# Substitutions in a minibinder against an aminopeptidase P N-terminal domain

The starting design was a 63-residue minibinder that lay along an exposed strand of its target, the aminopeptidase P N-terminal domain-containing protein from Massilia.

Target sequence: MMLPYRTRRARLIAQMHQHGGGVAVIPTAPEVMRSNDVEYPFRHDSYAHYLSGVSEPEAVIVVVAGAQPRAILFCREPDPAHAIWHGARRTPQQACAHFGFDQAFPVAALDEHMPALLAGAPALFAALGRNAAFDERLHGWLRGVRKEVDQLEALLR

Starting binder: NPLSEPGTLIVIRLPPVREDEETGTLTFEAYRLNLDDGTLSEDAEYHIFEADGNVRLVPKDEQ

The two are predicted to dock like this:
């Protein structure tokens, strides 16, 4: 049962509401971060797991705070070649039901969804500085939000 | 890394407060959210530099 994780997400939403609401974006850790000789200071997956129970790599937890709060999971789709050797992974829809999210999508669609989620949002709450590839991706979303606003203003002329 | 402080998230206010047309730098008001107690810490600026992808979290100057 996922009740503790729902409570933890509700607490985050309450914190976000105290600061005007917005969108939180929390990736899980990439698989290849550890060194056998040194424990790296990347414990990013612990907050994603704390909020969700999700521990697989290449997943992103998105929490929307506002008038209609929701939790969205972005995760990998099954790969038929991988499934032959390693067993099937959950679809995003199956993961959504299993982990108790409101919505779920393929992680390949993350860049398509994020500008619309951020458009008109008062703030982005982000786990930055922990994964350079993810940070660059997030920066691209922030640039895309600006371009979308400019296009809307041009249409209103 | 000041962005990766444990137990925190970076809060970036939207939209950006400045865009430098020469450098393509976007500047946002930013804060650290303390996940233990829900408070924001110091005011800062989050700078995204278009040309080289560098990023800085810069405390605002004191008055």
């Amino acid at each position: 049962m996922m009740l503790p994780y729902r409570t933890r997400r509700a607490r985050l939403i309450a914190q976000m509401h105290q600061h005007g609401g917005g969108v939180a974006v929390i990736p899980t850790a990439p698989e290849v971060m550890r060194s056998n000789d040194v424990e790296y200071p990347f414990r990013h997956d612990s907050y994603a797991h704390y909020l969700s129970g999700v521990s697989e790599p290449e997943a992103v937890i998105v929490v929307v705070a506002g008038a209609q709060p929701r939790a969205i999971l972005f995760c990998r789709e099954p790969d038929p070649a991988h499934a032959i050797w390693h067993g099937a992974r959950r679809t995003p829809q199956q993961a959504c039901a299993h982990f108790g999210f409101d919505q779920a999508f393929p992680v390949a669609a993350l860049d398509e969804h994020m500008p619309a989620l951020l458009a008109g949002a008062p703030a982005l709450f982000a786990a930055l500085g922990r994964n350079a590839a993810f940070d660059e991706r997030l920066h691209g979303w922030l640039r895309g939000v600006r371009k979308e606003v400019d296009q809307l203003e041009a249409l209103l002329r | 890394n000041p962005l990766s402080e444990p137990g925190t998230l970076i809060v970036i206010r939207l939209p950006p407060v400045r865009e430098d047309e020469e450098t393509g730098t976007l500047t946002f008001e930013a804060y650290r959210l303390n996940l233990d107690d829900g408070t924001l810490s110091e005011d800062a600026e989050y700078h995204i530099f278009e040309a080289d992808g560098n990023v800085r979290l810069v405390p605002k100057d004191e008055q």

Binder residues I10, I12 and L14 formed backbone hydrogen bonds with target A126, L124 and P122, pairing the chains as in a β-sheet. On one flank, binder L33, L35 and L40 rested against target F125, Y47 and H19. On the other, binder E19 and F28 reached a target helix at R146 and L142.

All structures and changes in binding described here were computed, not measured. Each mutant was made from the best design so far, called the template, and compared with it.

## L9E

L9E was a poorer predicted binder. In the binder's first strand, L9 had touched target I26, A126 and A127. Glutamate kept the alanines but lost I26, and probably paid a price for bringing a charge into nonpolar surroundings.

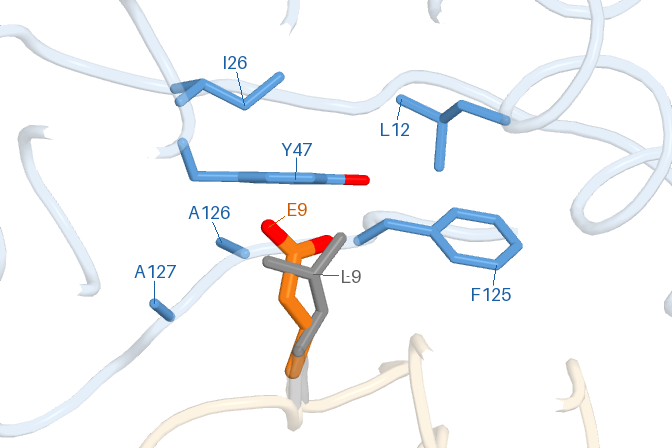
L9E near target I26, A126 and A127, with the old side chain in gray, the new one in orange and target residues in blue. These views use one predicted model apiece and draw its polar contacts as dashes; the description keeps to bonds found in a majority of the models.

## E5Q + L35F

E5Q + L35F made little difference to the score. Both lay in binder loops. Position 5 still bonded to target R130 through its backbone. F35 kept the backbone bond to target Q15 and traded packing against Y47 for L12, Y50 and L51, perhaps an even exchange of hydrophobic surface. Neither substitution was kept.

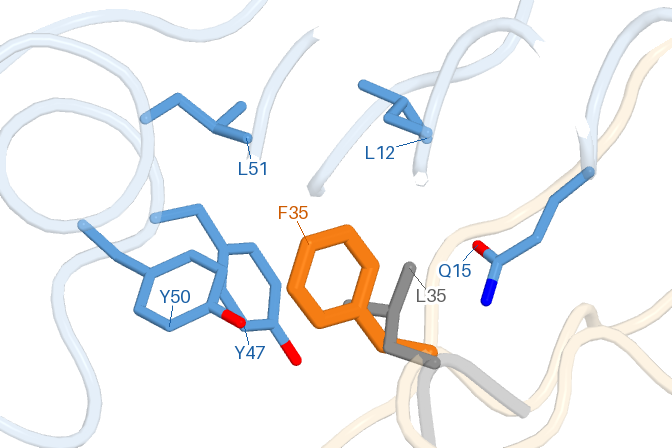
L35F among target L12, Q15, Y47, Y50 and L51.

## L14D

L14D was predicted to be harmful. Just past the first strand, leucine had packed against target L118 and A123. Aspartate retained only the backbone bond to target P122, and the binder shifted, losing its salt bridge to R146. A short, charged side chain was probably a poor cover for this hydrophobic patch.

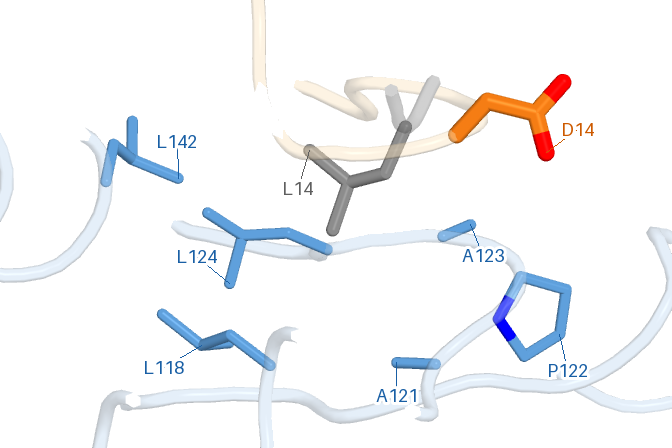
L14D beside target L118, P122 and A123.

## L33Y + E50Q

L33Y + E50Q scored about level with the template and was not adopted. In the third strand, Y33 kept leucine's contact with target F125, reached L12 and H19, and hydrogen-bonded to Q15. Binder L35, however, lost its own bond to Q15, which may have offset the gain. Position 50 only grazed the target, at R143 before and H139 after.

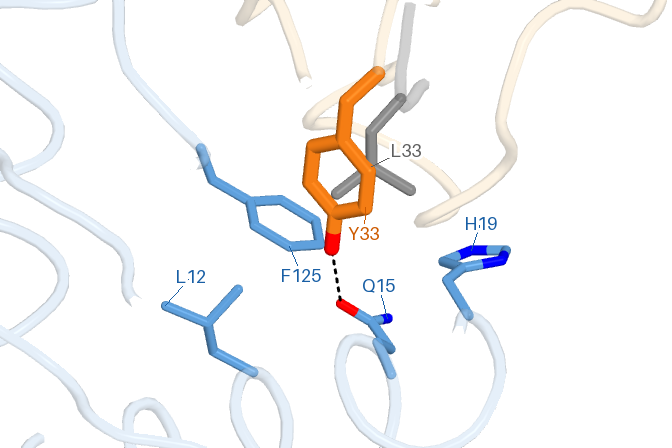
L33Y with target L12, Q15, H19 and F125.

## F28Y

F28Y was predicted to be harmless, though no improvement. Either ring in this third-strand position packed against target L142, and the added hydroxyl found no partner on the target. The template kept phenylalanine.

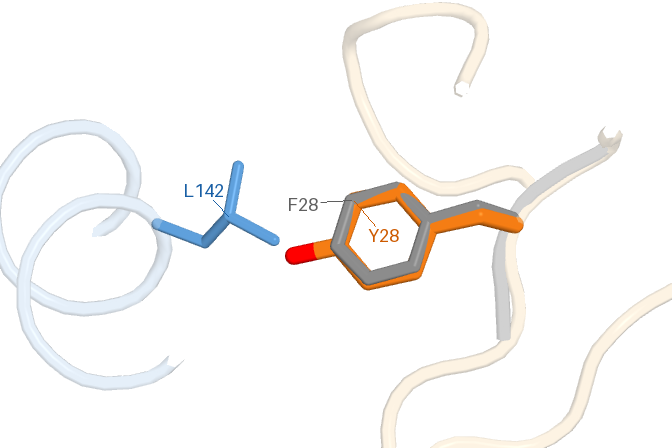
F28Y next to target L142.

## L9V

L9V was inferior by the score. Valine lost target I26 and only brushed A126 and A127, while the binder's N-terminal loop loosened its hold on target L128 and G129. Together with L9E, this suggested that position 9 needed both nonpolar character and leucine's reach.

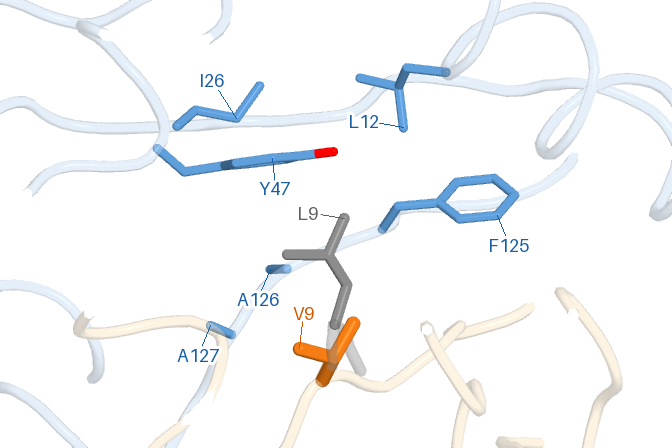
L9V near target I26, A126 and A127.

## E19Y + D52N

E19Y + D52N was a better predicted binder and became the template. In the second strand, E19 had formed a salt bridge with target R146. Tyrosine instead lay against R143, R146 and K147, and binder P15 gained contact with target V149. An aromatic ring can pack along the long side chains of arginine and lysine, which may be worth more than an exposed ion pair.

In a binder loop, D52 had made no lasting contact, and N52 just reached target E136. Removing a negative charge there might also have helped, so neither substitution could be credited alone.

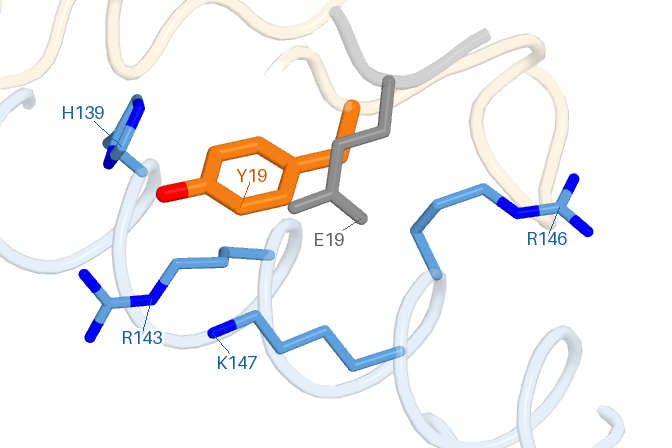
E19Y with target H139, R143, R146 and K147, the old binder overlaid on the new pose.

## A51S

A51S left predicted binding about the same and was dropped. This loop alanine had skimmed target E136 and H139. Serine bonded to H139, but through its backbone, so the new hydroxyl had no evident role.

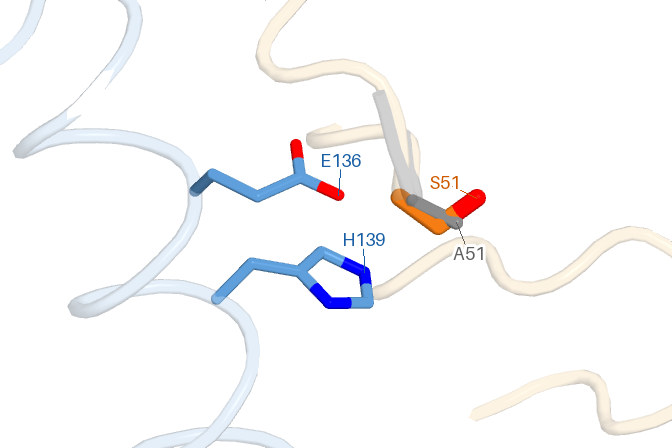
A51S beside target E136 and H139.

## I10V

I10V was neutral by the score, and isoleucine stayed. Valine preserved both the backbone bond to target A126 and the packing against L128. Both residues are β-branched and suit strands, and the extra carbon seemed dispensable here.

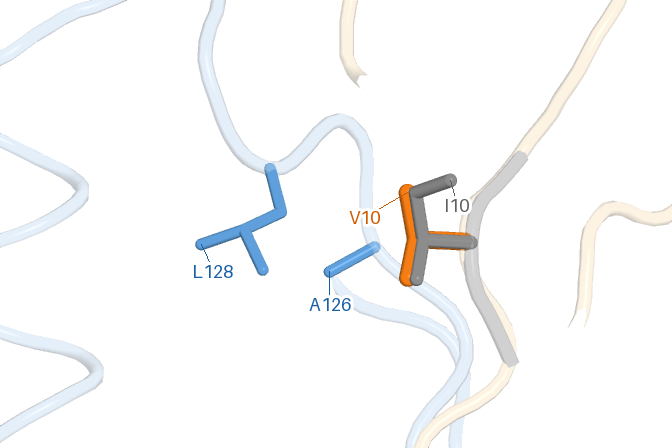
I10V against target A126 and L128.

## P6N

Predicted binding hardly moved with P6N, which was not retained. Proline in the N-terminal loop had only glanced against target R130, and asparagine made no consistent contact, so there was apparently little to lose.

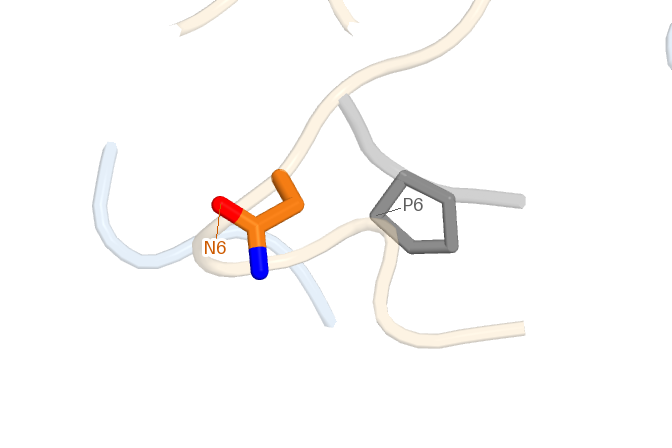
P6N with the old binder overlaid on the new pose and no target residue near enough to draw.

## L26A

L26A was predicted to weaken binding. In the template, this third-strand leucine lay against H139, L142 and R143 of the target helix. Alanine touched only R146, and binder P16 lost its contacts with target L142 and R146. Leucine's bulk probably helped seat this whole side of the binder.

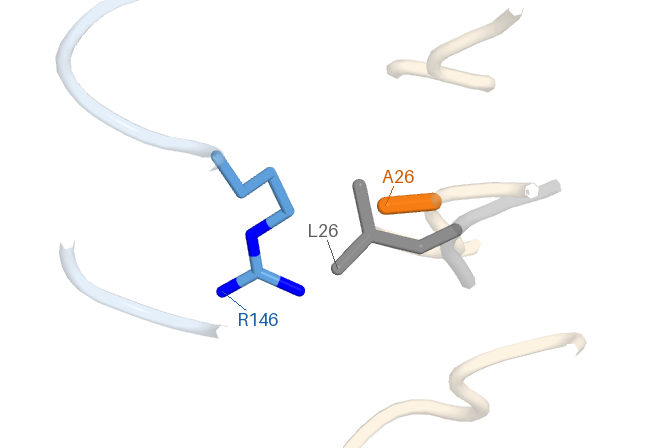
L26A and target R146, with the old binder overlaid on the new pose.

## E5Q

On its own, E5Q had no appreciable effect on the score and was again left out. In this template the glutamate made only marginal contact with target R130, and glutamine made no steady contact. The charge seemed to contribute little, despite the nearby arginine.

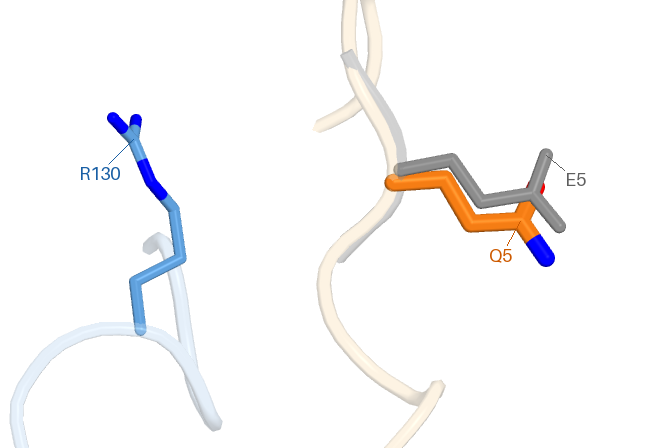
E5Q near target R130.

## F49L

F49L was superior by the score and was carried into the template. In the fourth strand, phenylalanine had touched target L128, D135, L138, H139 and L142, with a backbone bond to H139. Leucine kept only the packing against L138 and H139.

Its neighbors took up the slack: binder I12 and F28 gained target L142, and binder H47 gained target L128. The smaller side chain may have let them settle closer, so the substituted residue's own contacts told only part of the story.

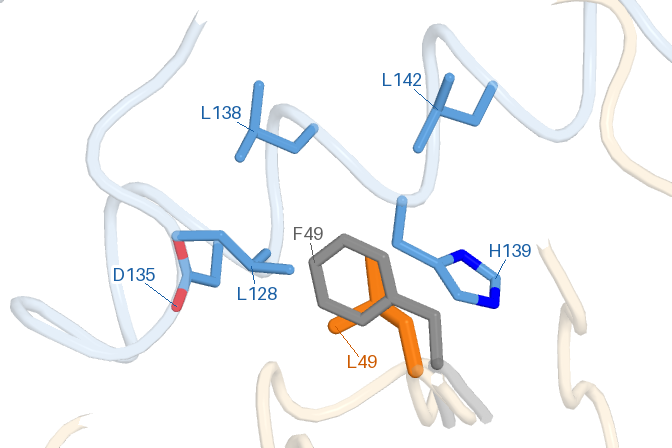
F49L among target L128, D135, L138, H139 and L142.

## L35K

L35K gave a poorer predicted binder. Lysine preserved the loop's backbone bonds to target R11 and Q15 but lost the packing against Y47. Phenylalanine had also lost Y47, yet found other hydrophobic partners, whereas lysine found none. Position 35 therefore appeared to need nonpolar packing of some kind.

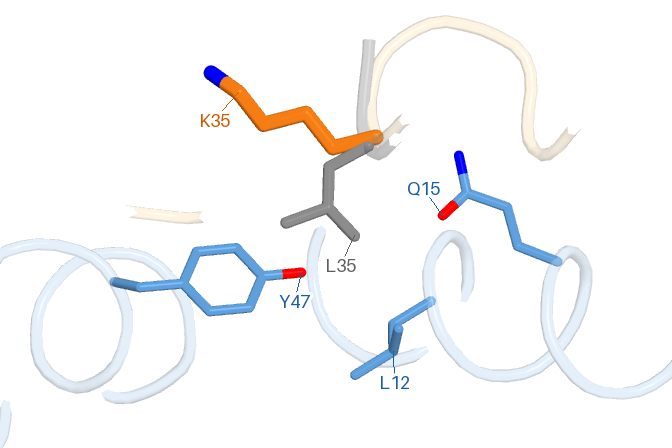
L35K with target L12, Q15 and Y47.

## F28I

F28I was predicted to be harmless but no better, so the template was unchanged. Isoleucine scarcely reached target L128 and L142, both of which phenylalanine had packed against. Binder L49 picked up L128, perhaps compensating. As with F28Y, the position tolerated another largely hydrophobic side chain.

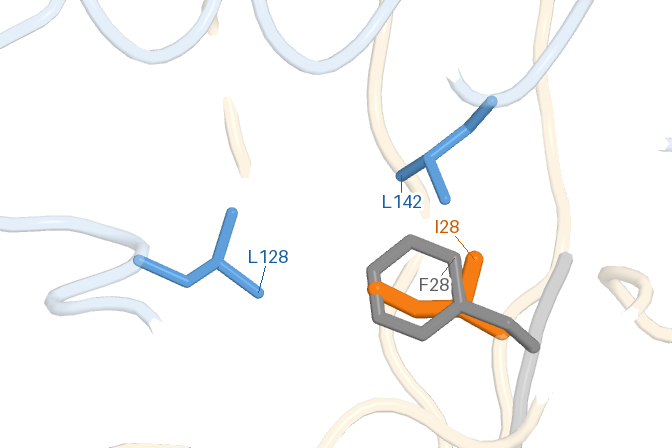
F28I near target L128 and L142.

## L14Y + P16E

L14Y + P16E was inferior by the score. Y14 kept leucine's packing along target A121 to L124, added L118 and L142, and hydrogen-bonded to the L118 backbone, though its backbone bond to P122 disappeared. In the same loop, E16 lost all of proline's contacts with target L142, V145 and R146, and binder P15 and V17 also let go of the target. Losing proline's packing and rigidity was a plausible cause, but tyrosine could have contributed by crowding the loop.

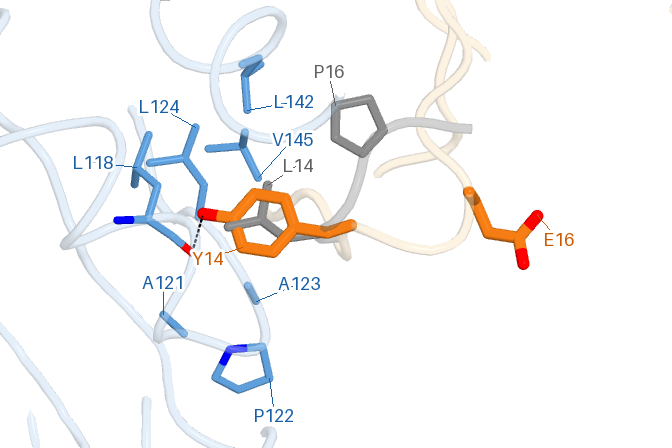
L14Y + P16E with target L118, A121 to L124, L142 and V145.

## Y19R + L33F

Y19R + L33F was predicted to be harmful. Tyrosine had packed against target R143 and R146 and hydrogen-bonded to R143. Arginine lost R143 and formed salt bridges with target D150 and E153, but placed its positive charge close to R146. F33 kept target F125 and added L12, Q15 and H19, and the binder as a whole shifted.

Charge repulsion was a reasonable suspect, especially as a ring at position 33 had been tolerated earlier, but the two substitutions were not separated.

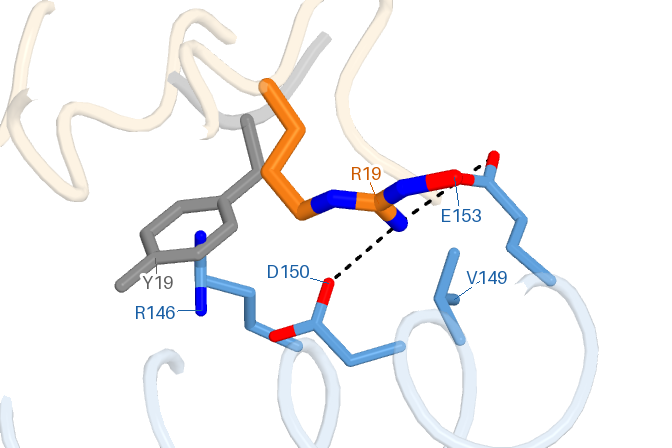
Y19R near target R146, V149, D150 and E153, with the old binder overlaid on the new pose.

## What the target wanted from a binder

The best design carried E19Y + D52N + F49L. It was a far better predicted binder than the start, with a confidently modelled interface.

Final binder: NPLSEPGTLIVIRLPPVRYDEETGTLTFEAYRLNLDDGTLSEDAEYHILEANGNVRLVPKDEQ

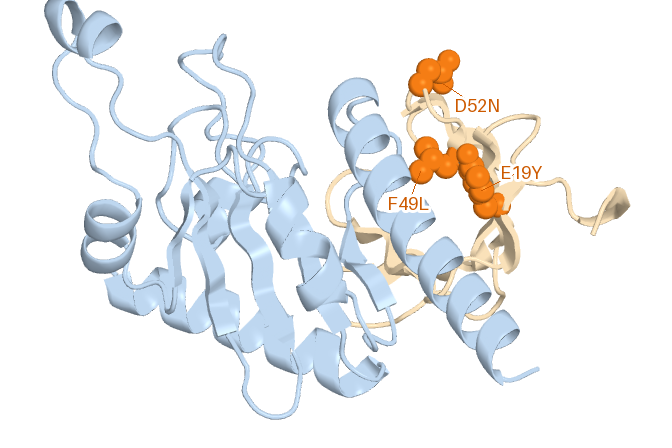
The final complex, with the target in pale blue, the binder in pale orange and the side chains that differ from the start as orange spheres.

The predictions favored backbone pairing of binder residues 10, 12 and 14 with target A126, L124 and P122, supported by hydrophobic side chains on both flanks. On one side, position 9 needed a nonpolar residue long enough to reach target I26, and position 35 suited leucine or phenylalanine. On the other, the best design covered the target surface from L118 to the H139–R146 helix with binder L14, P16 and L26.

Leucine was preferred to phenylalanine at binder position 49. Tyrosine at 19, lying against target R143 and R146, was favored in combination with asparagine at 52. Positions 5, 6, 10, 28 and 51 tolerated the substitutions tried without gaining from them.

The predictions argued against charges at the hydrophobic positions 9, 14 and 35, and against shortening L9 or L26. Less certainly, because those substitutions came in pairs, they also disfavored replacing P16 with glutamate or placing a positive charge beside target R146.